The binder, an antibody Fv, covers a patch of strands, loops and helix on the head completion nuclease, where a cluster of arginines and an acidic loop lie among exposed hydrophobic side chains.

Target sequence: MKWCDVTPSVTEWGSEEIIIPYISPVDGRRHRYFPDFYVKVKGKKYLVEVKPFKQTLEPKTQKRHTKRYINEVVTYAVNQAKWKAATEFCKDNSWEFMLITEKELKI

Starting design: VH: EVQLVQSGAEVKKPGSSVKVSCKASGGTFSKLLFSWVRQAPGQGLEWMGVIFLIRGYINYAQKFQGRVTITADESTSTAYMELSSLRSEDTAVYYCAREPYSSSLLDSWGQGTLVTVSS VL: NFMLTQPHSVSESPGKTVTISCTRSSGSIGLLSVQWYQQRPGSAPTTVIYEDDYRPSGVPDRFSGSIDSSSNSASLTISGLKTEDEADYYCQSTGNYKLTTVFGGGTKLTVL

A model of the two together, with the target as the first chain:
């Protein structure tokens, strides 16, 4: 459930698909990323990404590189690249990037 | 390999509507984007709109806003494009094309559907 | 919105090299990738270059793509021209803010 539906001060929100280019750390090539949604509040635009809080944390370093550990490191690296690019995009356009976890939602 | 098979050619009168289907096979339907592109005789490629299935998002080219409706049926892996209030200028080959999540490449194209609008 | 501008036609002799340009009117060229499609009469377009400079399997290495940020353009270069390369060529890209696809106007390549 999106908090935008229940927040009267939001003047515009939607599933407008904003495309953010980034360099994937997996292959070094340009990929595209679609933030979860955007909201407009009193003329300011926000790009919002929703992720479990655990996925915002760097995986703990391990001596043994299991398949699971490697997947966690790759996922973290890809997310960091995406969110950095989204932040730079928002900065260049006078938008704001918001990363929201279950800690912020409390619903 | 993903294959896109479109419905057959149609002849329509001005003022009527046409609905073209595009059945996808050999891939994962739900994580894809499907664009509709038309080409009038002797002319270039003209993008009409896109459906982004997993997000439920649809966007239309401004030129077609109000006349085009793009839909999809996941249970049959089929995308649809309906164009209303047809004019002779709408005579064209209509293509569906697949677009993967990570790239803007239209990597699979349907065979095209000729729609002829004549009185 | 932005436009991609291509020359209407180009021609060159077999064995020679041709370059087809694609100039973006606003925003940086290739920000979200540039694709090139080949289309022969009666057929759907097929990909010859994607992601600026990649060739799909089966496309000869005489096809190459490049980006020139200073002129805000992409280029498709075909060396060692063959009569079978005679076709229409389209560049394509997308915008930053909405899911839109933009094609160039197309270039008819004639091999004489």

Every structure and binding outcome described here is predicted by computation, and none is measured. Binder residues are labelled heavy or light, and numbering runs sequentially along each chain, not by an antibody scheme. Each design is made from, and compared with, the best one so far, called the parent.

At the start, the third heavy-chain loop surrounds target R32 with backbone hydrogen bonds and a salt bridge from heavy E99. The second heavy-chain loop meets target S15 to E17 and F34. The light chain faces target R29, R30 and P21 with its first two loops, and I19, F34, F89 and W95 with its third.

The first design combines heavy R55->N, heavy S102->Y and light T94->F, and ranks far worse than the parent. Heavy R55 normally forms a salt bridge with target E17 and hydrogen bonds to the backbone of target F34 and P35. Heavy S102 pairs backbone to backbone with target R32, while light T94 has no steady contact. The variant cannot be placed reliably on the target. Asparagine lacks arginine's reach and charge, but either new aromatic ring could also be responsible.

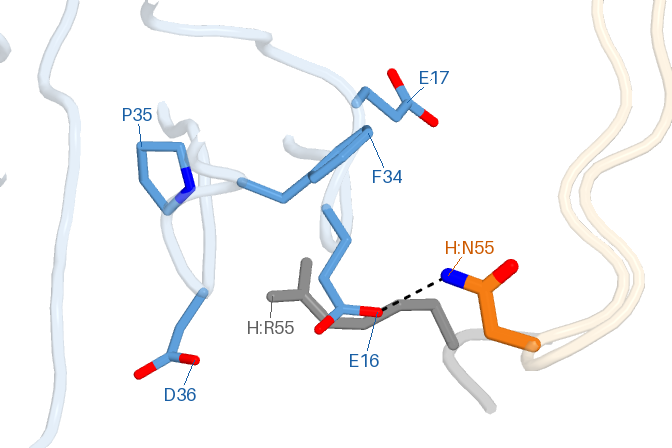
Heavy R55->N near target E17, F34 and P35, with the old side chain in gray, the new one in orange and target residues in blue. These views use one predicted model apiece and draw its polar contacts as dashes; the text follows the consensus of the predictions, so the two can differ.

With heavy S103->D, light Y54->R and light L99->F, the next design underperforms severely in silico. In the parent, heavy S103 hydrogen-bonds through its backbone to target R32, light Y54 lies against target R29 and hydrogen-bonds to it, and light L99 nestles among target E17, I19 and F34. No dependable complex is predicted for the variant, and the three effects cannot be separated.

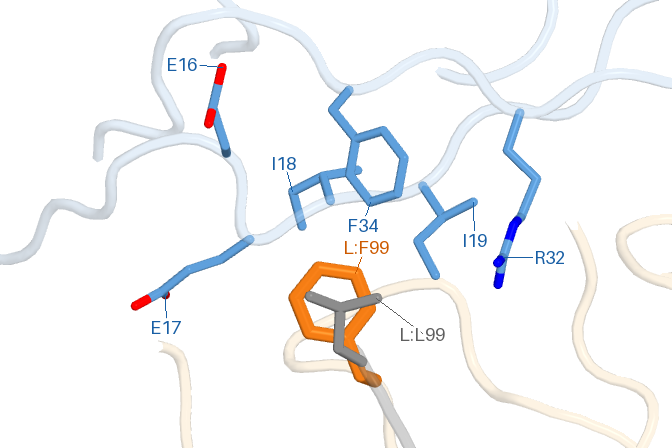
Light L99->F among target E17, I19, R32 and F34.

Heavy R55->Q, heavy Y57->I and light D52->Y together rank worse. These mutations remove the charges that pair with target E17 and R30, along with the heavy-chain ring that covers target S15 to E17. Any of these losses could matter, and the new binding geometry is too uncertain to say which.

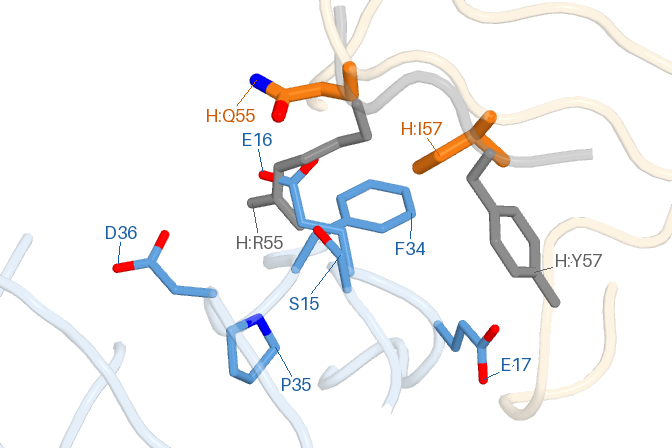
Heavy R55->Q and Y57->I beside target S15, E16, E17 and F34.

Light L99->D, made alone, ranks far worse. Leucine offers a nonpolar surface to target I19 and F34 while also touching E17, whereas the aspartate variant has no reliable placement. A carboxylate here probably loses hydrophobic contact and repels the target glutamate.

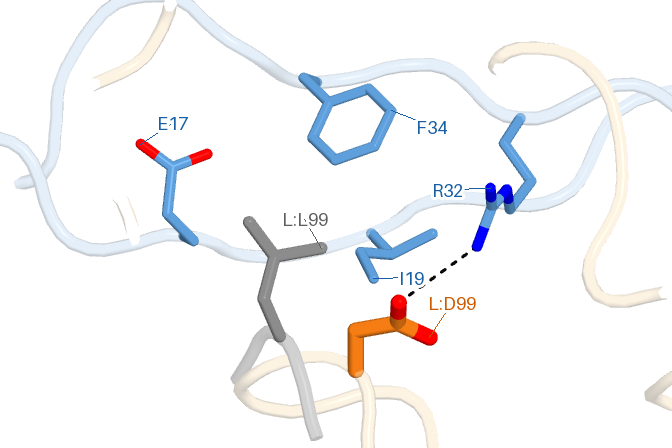
Light L99->D with target E17, I19, R32 and F34.

The design carrying heavy S102->T, light L31->K and light Y54->R outperforms the parent in silico, and all three mutations are carried forward. Heavy T102 keeps the backbone pairing with target R32. Light K31 gives up leucine's close contact with target P21 and its backbone hydrogen bond to R30, and only grazes those residues and target D92. Light R54 still lies along target R29, despite their like charges.

Nearby, light N96 gains a hydrogen bond to the backbone of target I19 and contact with F89, while light Y97 trades packing against target N93 for I18. This resettling may contribute, but no single mutation can be credited from this comparison.

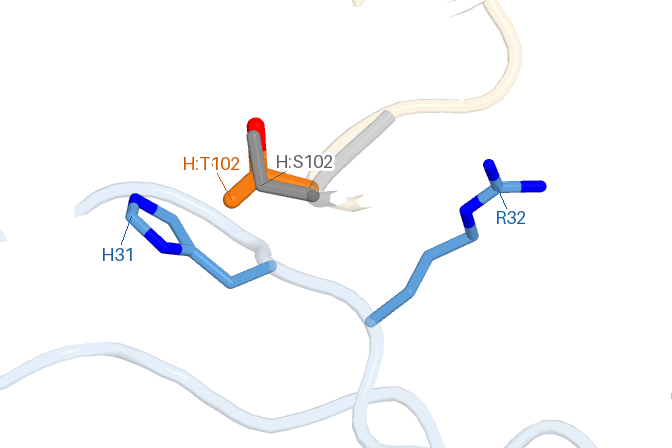
Heavy S102->T next to target H31 and R32.

Heavy L33->V ranks far worse than this new parent. The leucine only brushes target R32, and valine makes no steady contact. Light N96 also loses its hydrogen bonds to target I19 and its contact with F89. The direct loss seems too small to explain the result, so leucine may help support the surrounding loops.

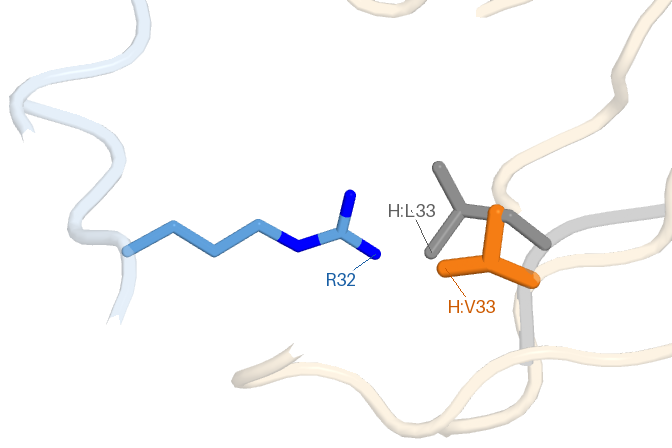
Heavy L33->V and target R32.

On its own, heavy R55->L underperforms by a wide margin in silico. Leucine can supply neither the salt bridge to target E17 nor the hydrogen bonds to the F34 and P35 backbone, and the predicted docking becomes uncertain. Nonpolar bulk appears to be a poor substitute for arginine's charged, hydrogen-bonding tip.

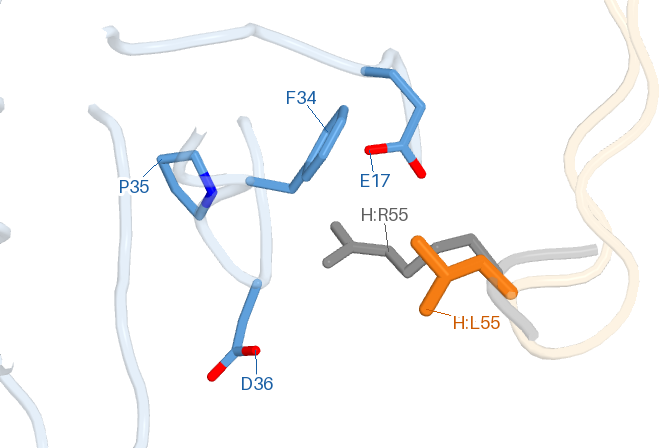
Heavy R55->L, laid onto the parent's pose, near target E17, F34 and P35.

For light L99->S, the ranking is far worse. Where leucine fits against target E17, I19 and F34, serine makes only glancing contact with I19 and R32. Light N96 and K98 also lose their hydrogen bonds to the backbone of target I19 and E17, respectively. Since neutral serine fares badly, as aspartate does, the likely need is for hydrophobic bulk that holds this loop against the target.

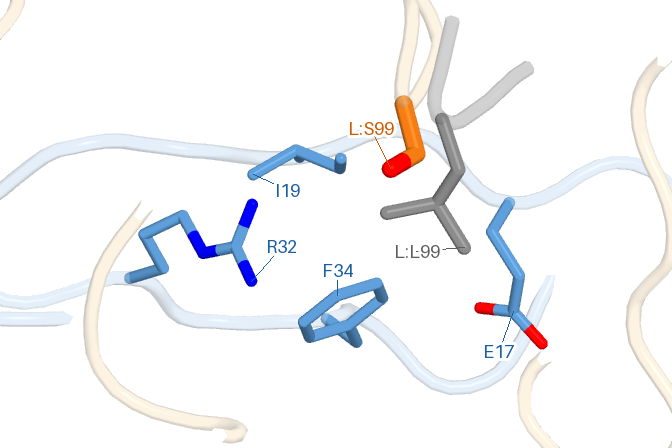
Light L99->S amid target E17, I19, R32 and F34.

Light K31->I ranks worse than the parent. Isoleucine restores a backbone hydrogen bond to target R30, so the contacts do not readily explain the decline. Lysine may benefit from a loose attraction to target D92, or may suit a partly exposed site better than a hydrophobic residue does.

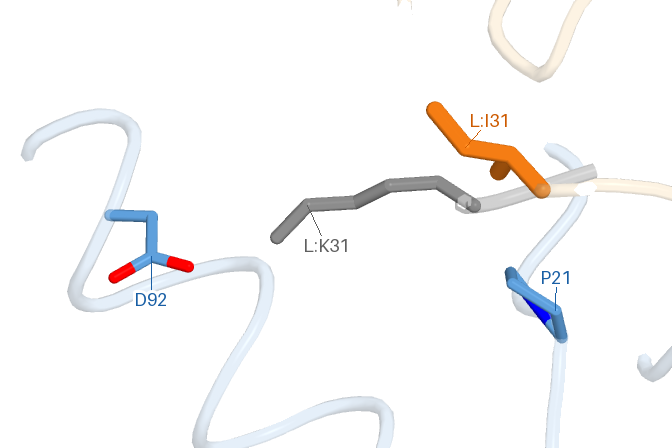
Light K31->I near target P21 and D92.

Light L32->F ranks better, and this design becomes the parent. Both side chains rest against target P21, and neighbouring light K31 now makes a backbone hydrogen bond to target R30. Aromatic faces often pair well with proline rings, which may seat this loop more snugly.

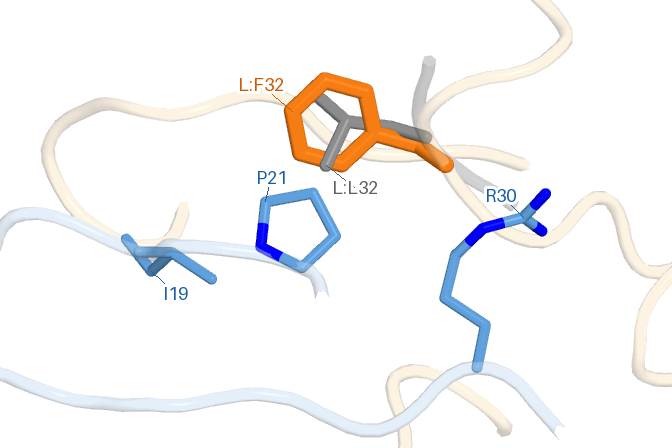
Light L32->F with target I19, P21 and R30.

The reversion light R54->Y leaves the ranking about the same, so arginine stays. Tyrosine keeps the contact with target R29 and removes the close approach of two positive charges. That repulsion apparently costs little, perhaps because light E51 and D53 lie nearby.

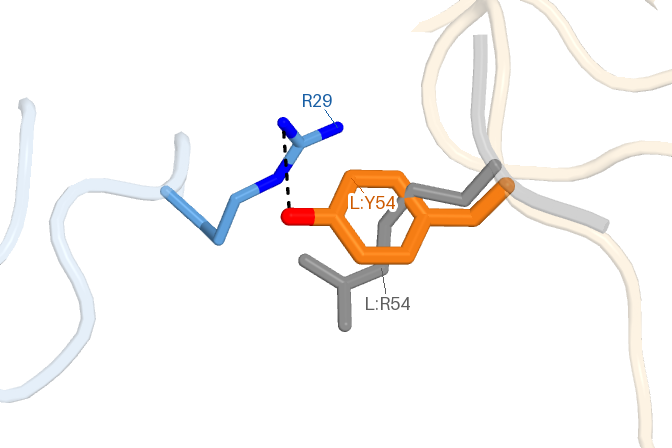
Light R54->Y alongside target R29.

Combining heavy R55->Y, heavy S104->Q and light K98->H gives a design that greatly underperforms in silico. In the parent, heavy R55 bridges target E17 and the F34 and P35 backbone, heavy S104 skims target R32, and light K98 pairs backbone to backbone with target E17. The variant has no trustworthy arrangement on the target. Loss of the arginine is a plausible cause, given the leucine result, but is not isolated here.

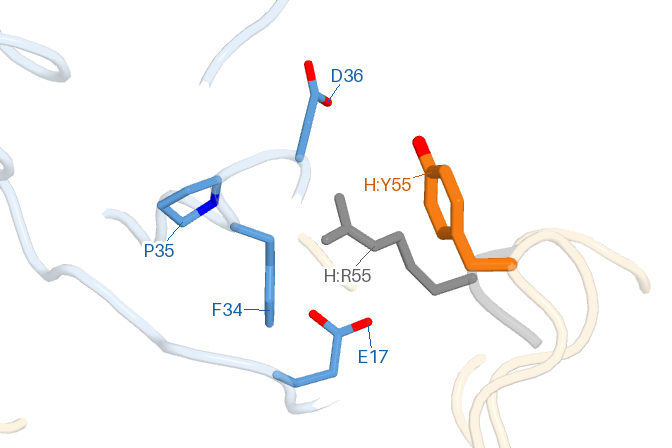
Heavy R55->Y, superimposed on the parent's pose, with target E17, F34 and P35.

Light F32->K ranks far worse. The ring that covers target P21 gives way to a flexible, charged chain, and the complex is no longer predicted with confidence. The order of phenylalanine, then leucine, then lysine suggests a preference for a broad nonpolar surface.

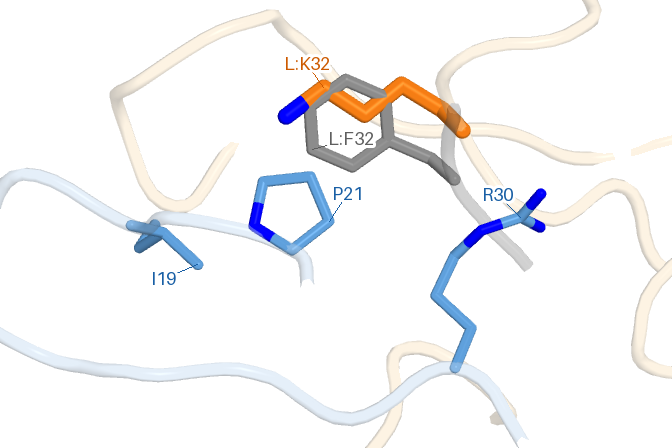
Light F32->K near target I19, P21 and R30.

With light R54->I, the design ranks roughly level with the parent, which is retained. Isoleucine also leans against target R29, without the like charge. Basic, aromatic and aliphatic side chains thus seem to serve similarly here.

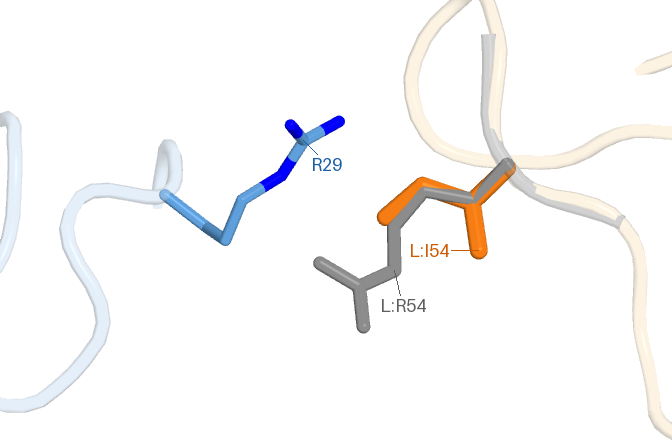
Light R54->I beside target R29.

Light S33->N outperforms the parent in silico and is kept. Serine scarcely reaches target R30, whereas asparagine lies against it and hydrogen-bonds to both its backbone and its side chain. The longer amide, able to donate and accept hydrogen bonds, probably spans a gap that serine leaves open.

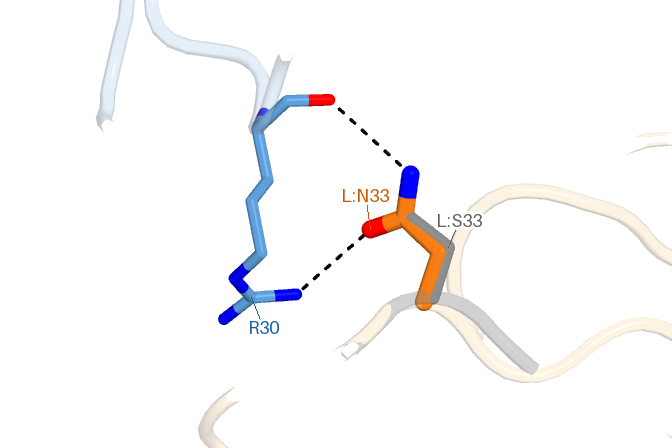
Light S33->N with target R30.

This last design is the best overall, carrying heavy S102->T and light L31->K, L32->F, S33->N and Y54->R. It ranks far better than the start, and its interface is predicted with moderate confidence.

Final design: VH: EVQLVQSGAEVKKPGSSVKVSCKASGGTFSKLLFSWVRQAPGQGLEWMGVIFLIRGYINYAQKFQGRVTITADESTSTAYMELSSLRSEDTAVYYCAREPYTSSLLDSWGQGTLVTVSS VL: NFMLTQPHSVSESPGKTVTISCTRSSGSIGKFNVQWYQQRPGSAPTTVIYEDDRRPSGVPDRFSGSIDSSSNSASLTISGLKTEDEADYYCQSTGNYKLTTVFGGGTKLTVL

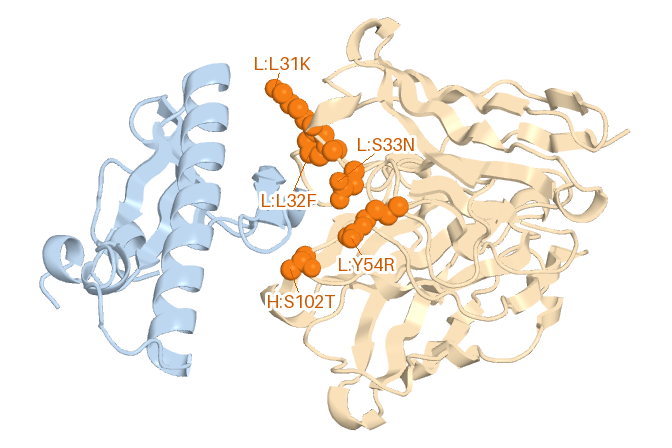
The whole final complex, with the target in pale blue, the binder in pale orange and side chains that differ from the start as orange spheres.

Against this target, the predictions favor arginine at heavy 55, linking target E17 to the F34 and P35 backbone, and hydrophobic leucine at light 99 against target I19 and F34. They also favor an aromatic ring at light 32 over target P21, an amide at light 33 for target R30, lysine over isoleucine at light 31, and leucine over valine at heavy 33. The best design meets target R29, R30 and R32 with backbone hydrogen bonds and the acidic side chains of light E51, D52 and D53 and heavy E99, although none of these acids is varied alone. Light 54 tolerates varied chemistry. The changes to avoid are replacing heavy R55, shortening heavy L33, putting a small polar or acidic residue at light 99, and placing lysine at light 32.